A binder for this site on an archaeal DUF2283 domain-containing protein had to cover a chemically mixed surface. Its strands and adjoining loops set hydrophobic side chains among serines and charges of both signs, so that burying the former risked leaving the latter without partners. The starting point was a minibinder of 63 residues. All structures and binding effects described here were model predictions, and experiments might show otherwise.

Target sequence: MEKRKFVFMYDDFSDRLLISCKDKNETISGSARVLNLVLTFTTNNKVVGIELKNASKYLESLRINPKILNNLSNAEIVFQQQRDGYLIYFILYAGEEVERVPYNVISREPILN

Starting binder sequence: ERLLNWDDVGLHQVKLYEDEDDDGNDVYIIYVIDFEEGKIKAYYFTDEDEALKKYEEIVKELQ

Folding the sequences together gives this model.
Amino acid sequence: MEKRKFVFMYDDFSDRLLISCKDKNETISGSARVLNLVLTFTTNNKVVGIELKNASKYLESLRINPKILNNLSNAEIVFQQQRDGYLIYFILYAGEEVERVPYNVISREPILN
Amino acid sequence: ERLLNWDDVGLHQVKLYEDEDDDGNDVYIIYVIDFEEGKIKAYYFTDEDEALKKYEEIVKELQ
């Protein structure tokens, strides 16, 4: 089984964390905004991209050192649909340091553009 | 901030955002996500028309 490869960037100019994992054969249908989060979907309603605005402040609110954003060696997302919304984990890697950052989205239906 | 435009162009995705700098002035940001090389590039503009021109140039070149 082939591991998903994530494309990632922390843009400290705008304090925006971008993480994306789209395969060649997937087609983007649109994006939806939920608070500080922008989700990108394929035509099959798969989440293939996520962007978090104010990422450093969000990490601080969880008592996570935001300096990890400036030293990323890898980043991943895990998206889980739940009964009343979504649970998203940002998995941030800086060398041997790993932070699992939760983001809960409460919605009765998927948020689509 | 606002996502003004996006395109899915082959092995790339291009996004154009309208955002604000620390002083509250408009800034326009283009992200070019390269899924083949695994990189993201950013371009910054203070003028919307210049940003839109660059956006269209990038999309056209990737086609």

In the starting complex, the binder's E1 and D19 formed salt bridges with a basic cluster on the target, made up of R16, R33 and K53, while its K15 paired with target E51. Binder Y31 and Y44 hydrogen-bonded to target D11, I40 lay against target V7, F8 and M9, and W6 covered target I28, S29 and G30. Each candidate was made from the best design so far and compared with it, and every replacement refers to the binder.

The first candidate carried E1R, and what followed was an impairment of predicted binding. The loop glutamate had formed salt bridges with target R16 and R33, whereas arginine found no stable partner. Hydrogen bonds from binder D8 and Y31 also disappeared. A positive charge was probably ill suited to so basic a neighbourhood, and E1 was retained.

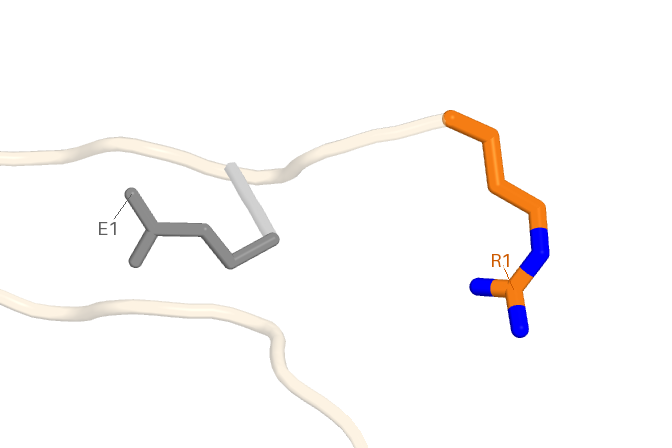
E1R, with the old binder laid onto the new pose and no target residue near enough to draw; in the close-ups, old side chains are gray, new ones orange and target residues blue. Dashes in these pictures mark polar contacts in a single prediction; the text follows the consensus of the predictions, so the two can differ.

With I33F, the modelled grip on the target tightened. The isoleucine, in the third strand, had only grazed target V7 and S20, but phenylalanine packed against L18 and S20, apparently filling space beyond the smaller residue's reach. Nearby, binder F35 gained contact with target V7 and C21, and the backbone of binder G10 hydrogen-bonded to target K22. This became the best design so far.

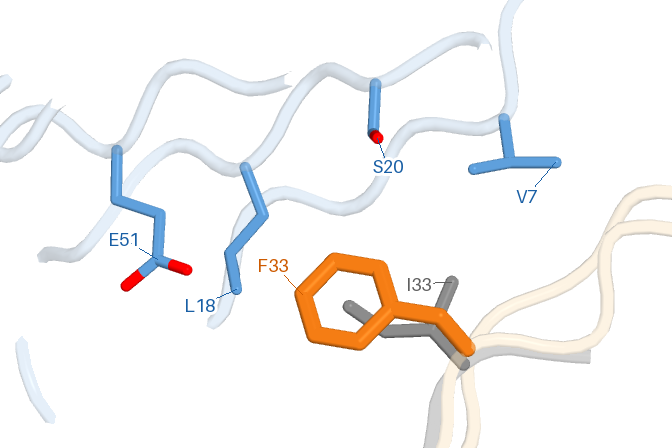
I33F beside target V7, L18, S20 and E51.

After I29N, in the same strand, predicted binding moved downward. Asparagine exchanged the isoleucine's packing on target F13 for a hydrogen bond to S14, and the binder's D8 and G10 lost their links to target K22. The new polar contact seemed insufficient to offset these losses, and the replacement was dropped.

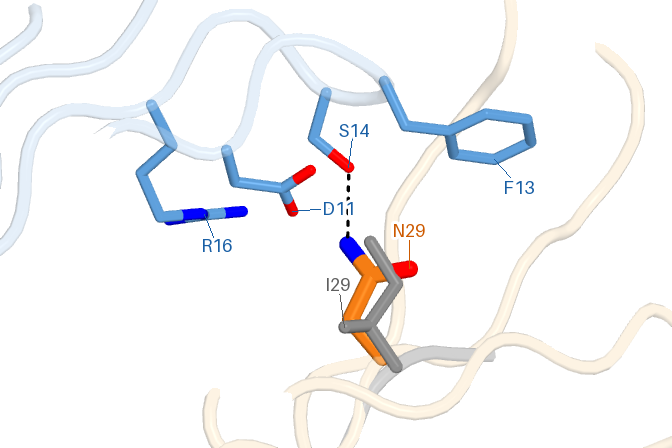
I29N with target D11, F13, S14 and R16.

The I29M variant had lower computed affinity than the best design so far. Methionine still packed on target F13, but amid small shifts elsewhere binder Y31 lost its hydrogen bond to target R16. Hydrophobicity alone therefore appeared insufficient. Isoleucine, which was kept, may have supported the strand better than either alternative because of its β-branching.

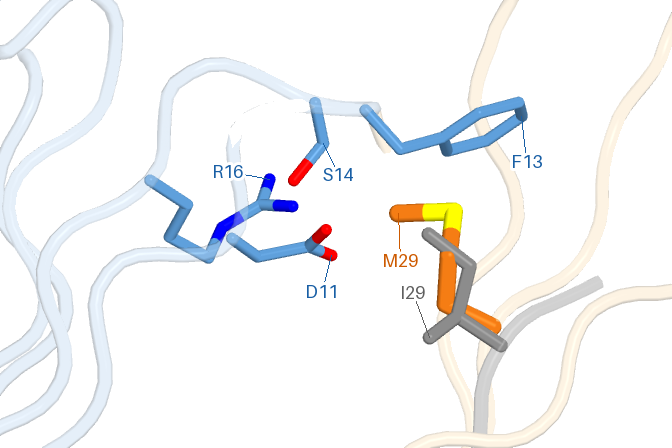
I29M with target D11, F13, S14 and R16.

When the binder was changed by E1M/K15S, predicted binding was severely impaired. Methionine packed on target R16, V38 and E51 but could not reproduce the glutamate's salt bridges. In the second strand, serine lost both the lysine's salt bridge to target E51 and its hydrogen bond to T40. Charge pairing was thus removed at two positions at once, so neither could be blamed alone, and both replacements were discarded.

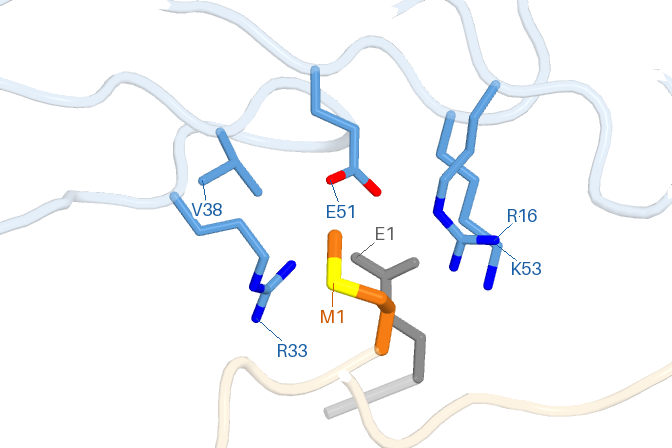
E1M among target R16, R33, V38, E51 and K53.

The modelled grip of the D19E/Y44E variant loosened greatly. At position 19, in the second strand, glutamate preserved the salt bridges to target R16 and K53. At position 44, in the fourth, it still touched target F13 but put a negative charge beside D11, to which the tyrosine had hydrogen-bonded. That repulsion was the likelier cause, although the pair was not separated, and neither replacement was kept.

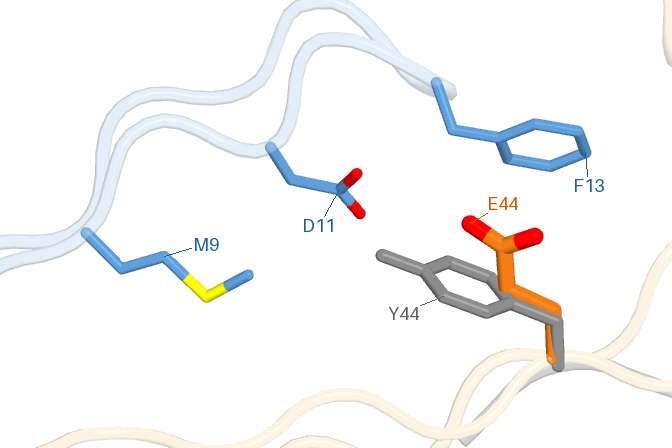
Y44E near target M9, D11 and F13.

According to the model, F33S moved binding downward. Serine gave up the ring's packing on target L18 and S20 and only brushed V7 and S20, much as the original isoleucine had. Together, the three residues seen here suggested that the position needed enough bulk to reach L18, and F33 stayed.

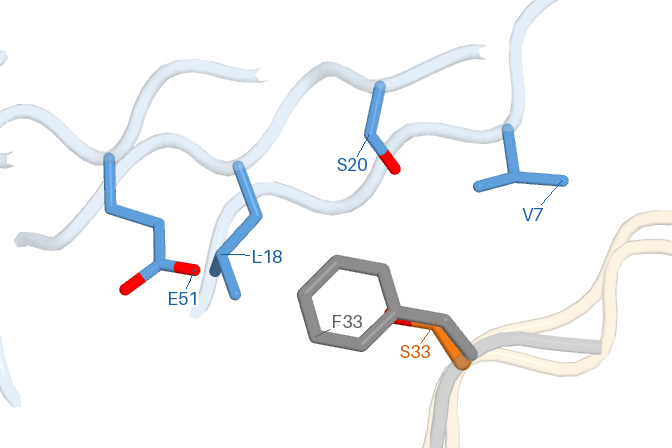
F33S beside target V7, L18, S20 and E51.

For K39Y, the computed affinity was similar to that of the best design so far. Both side chains at this fourth-strand position made only glancing contact with target V7, so the change in chemistry probably had little to act on. Although neighbouring I40 gained contact with target L18, the replacement was not adopted.

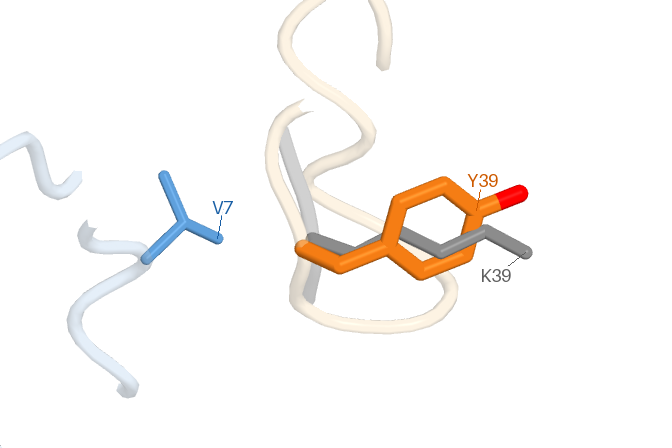
K39Y next to target V7.

Another candidate introduced Y44L, which impaired predicted binding. Leucine kept the packing on target F13 but lost both the packing and the hydrogen bond with D11, and several contacts elsewhere lapsed. As leucine brought no charge, repulsion could not explain every loss at this position. The retained tyrosine seemed valuable because it served an aromatic neighbour and an acidic one together.

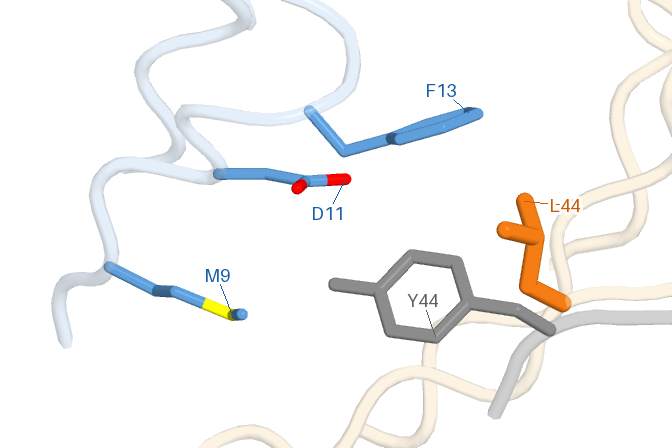
Y44L near target M9, D11 and F13.

With G10R, the binder's predicted hold loosened. The loop glycine had hydrogen-bonded through its backbone to target K22, while arginine made no lasting contact, and binder E1 lost its salt bridge to target R33. Glycine may have allowed a loop conformation less accessible to other residues, and it was kept.

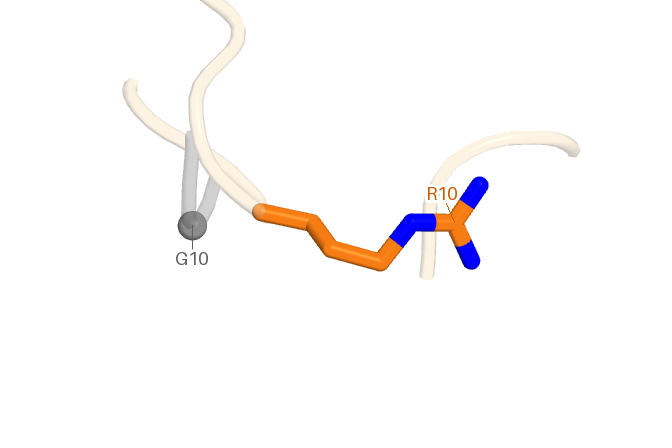
G10R, with no target residue near enough to draw.

Modelled binding after G38W moved neither up nor down. Glycine, in the fourth strand, had scarcely reached target V7, whereas tryptophan spread over K5, F6 and V7. The contacts did not explain why this added packing brought no benefit, and the replacement was not carried forward.

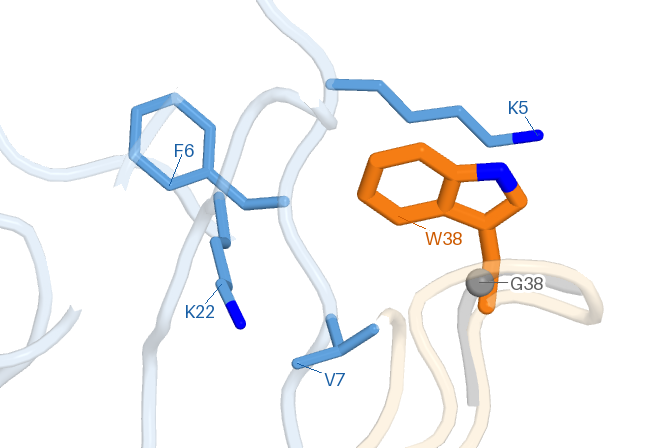
G38W with target K5, F6, V7 and K22.

The K15A/F35M variant showed lower predicted affinity. Alanine lost the lysine's bonds to target T40 and E51, and methionine, in a loop, touched only V7 where phenylalanine had also covered S20, C21 and K22. The binder shifted, gaining contacts around target K22 and K24 while its E1 parted from target R33. Either replacement could have been responsible, and both were set aside.

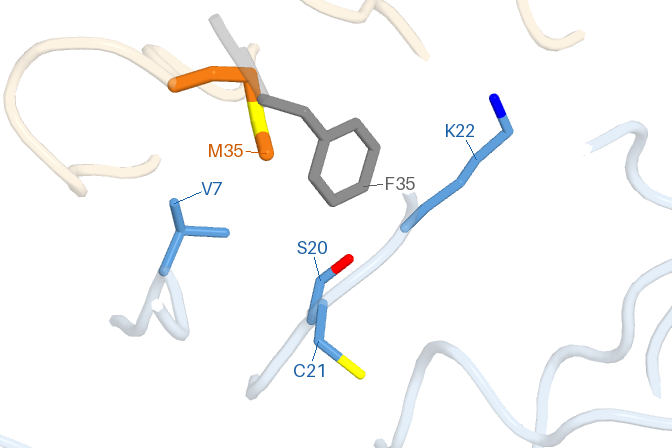
F35M beside target V7, S20, C21 and K22.

The binder was next changed by E1D, and predicted binding was enhanced. Aspartate kept the salt bridges to target R16 and R33 but packed against K53 instead of R33, while binder Y17 gained contact with target V38. In contrast to arginine, it preserved the complementary charge, and its shorter chain may have fitted the basic cluster more closely. This became the best design so far.

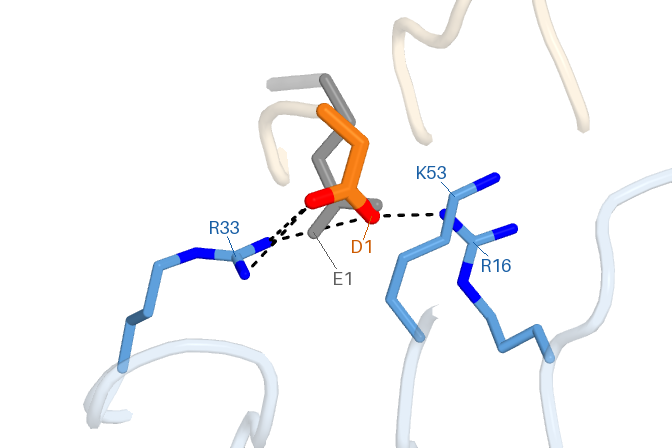
E1D among target R16, R33 and K53.

The computed grip of the Y17R variant loosened. The second-strand tyrosine had packed on target R16 and V38 and hydrogen-bonded to E51. Arginine formed a salt bridge with E51 but brought its charge close to R16 and R33, and binder Y31 lost its hydrogen bond to target R16. Repulsion probably outweighed the new pairing, even with added bonds from binder D1, and Y17 was retained.

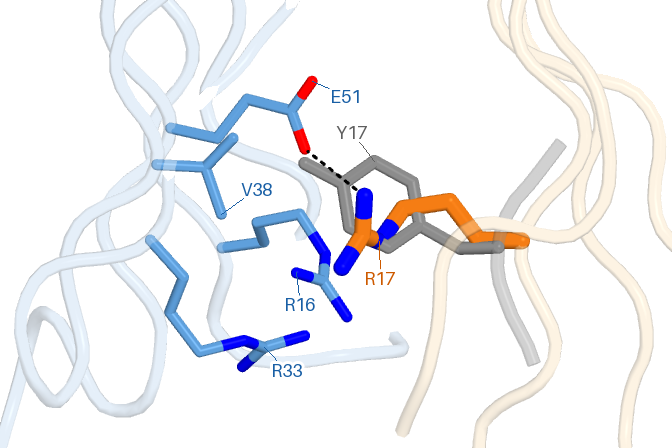
Y17R with target R16, R33, V38 and E51.

In the model, L3F/L11K moved binding sharply downward. Phenylalanine, in the first strand, packed on target S31, which leucine had only skimmed. At loop position 11, lysine largely lost the leucine's packing on target K24, and the adjacent G10 lost its bond to target K22. Placing a lysine near these two target lysines may have unsettled the loop, but its effect was not isolated, and the pair was rejected.

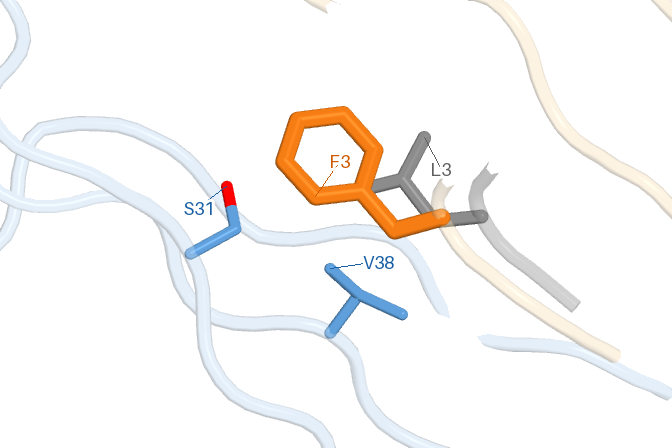
L3F near target S31 and V38.

For Q13L/F35Y, predicted affinity was higher. Tyrosine preserved the phenylalanine's packing on target V7, S20, C21 and K22 and added a hydrogen bond to S20. At position 13, in the second strand, leucine lay only loosely against target I28 and T40, much like the glutamine. The hydrogen bond offered the more visible explanation, though neither replacement was examined alone. Both entered the best design so far.

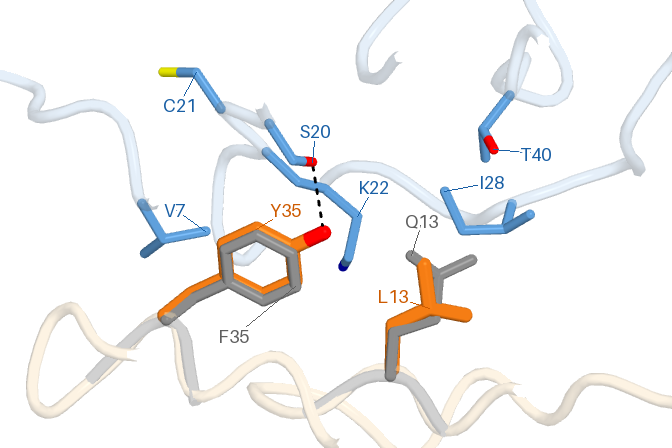
Q13L/F35Y with target V7, S20, C21, K22, I28 and T40.

A further candidate bore L3W, and the modelled consequence was impaired binding. Tryptophan packed across target S31, A32, R33 and V38, far more extensively than leucine, while binder F33 lost contact with target E51. These changes did not clearly account for the decline, though the large ring may have disturbed the fit. L3 was kept.

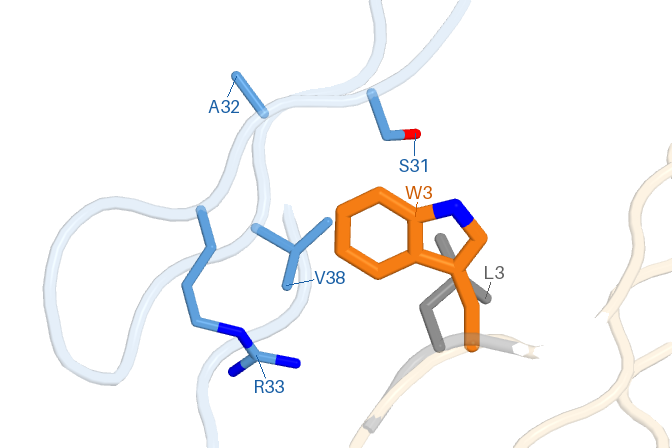
L3W against target S31, A32, R33 and V38.

With I40H, the predicted grip loosened substantially. Histidine kept the fourth-strand isoleucine's contacts with target V7, F8 and M9, reached L18 and hydrogen-bonded to S20, but binder K15, Y17 and Y31 each lost some packing. Burying a polar ring in this hydrophobic patch probably cost more than the hydrogen bond returned, and I40 remained.

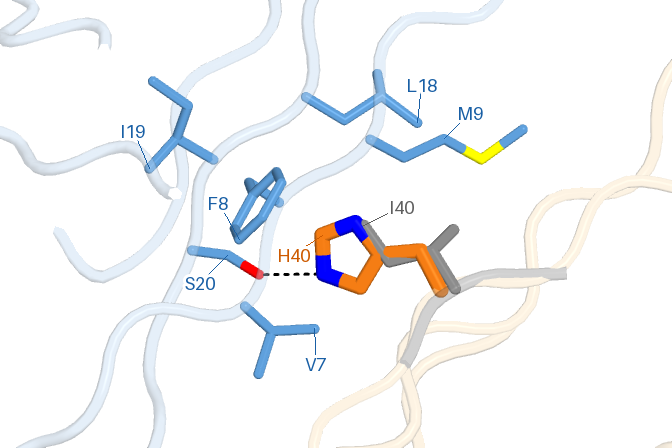
I40H with target V7, F8, M9, L18, I19 and S20.

The best design overall was therefore E1D/Q13L/I33F/F35Y. Its predicted binding was far better than that of the starting binder, and its interface was modelled with confidence.

Final binder sequence: DRLLNWDDVGLHLVKLYEDEDDDGNDVYIIYVFDYEEGKIKAYYFTDEDEALKKYEEIVKELQ

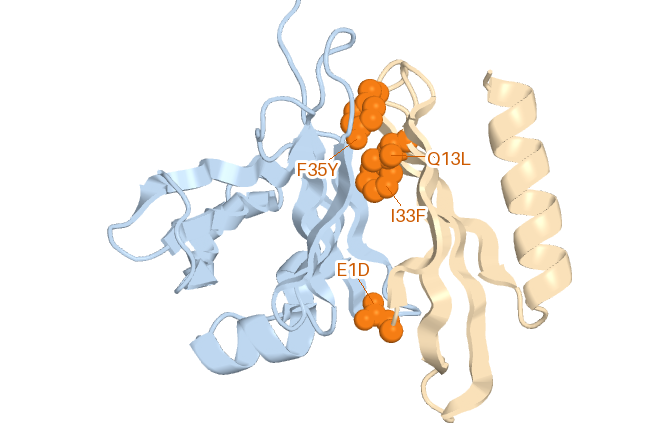
The whole final complex, with the target pale blue, the binder pale orange and the side chains that differ from the start shown as orange spheres.

On the hydrophobic part of this target, the predictions favored isoleucine at binder position 40 against V7, F8 and M9, phenylalanine at 33 over L18, and isoleucine at 29. They favored tyrosine where a ring could both pack and hydrogen-bond: at 17 with target E51, at 44 with D11 and, on the evidence of a paired replacement, at 35 with S20. The basic cluster was best met by acidic residues, with aspartate preferred at 1 and retained at 19, and the loop near target K22 by glycine at 10. K15 and L11 appeared worth preserving, although each was altered only alongside another residue, while W6, D8 and Y31 contributed contacts but were never varied. The predictions disfavored positive charge near target R16 and R33, negative charge beside D11, and a polar ring in the hydrophobic patch, and they gave no reward for extra bulk at binder positions 3, 38 or 39.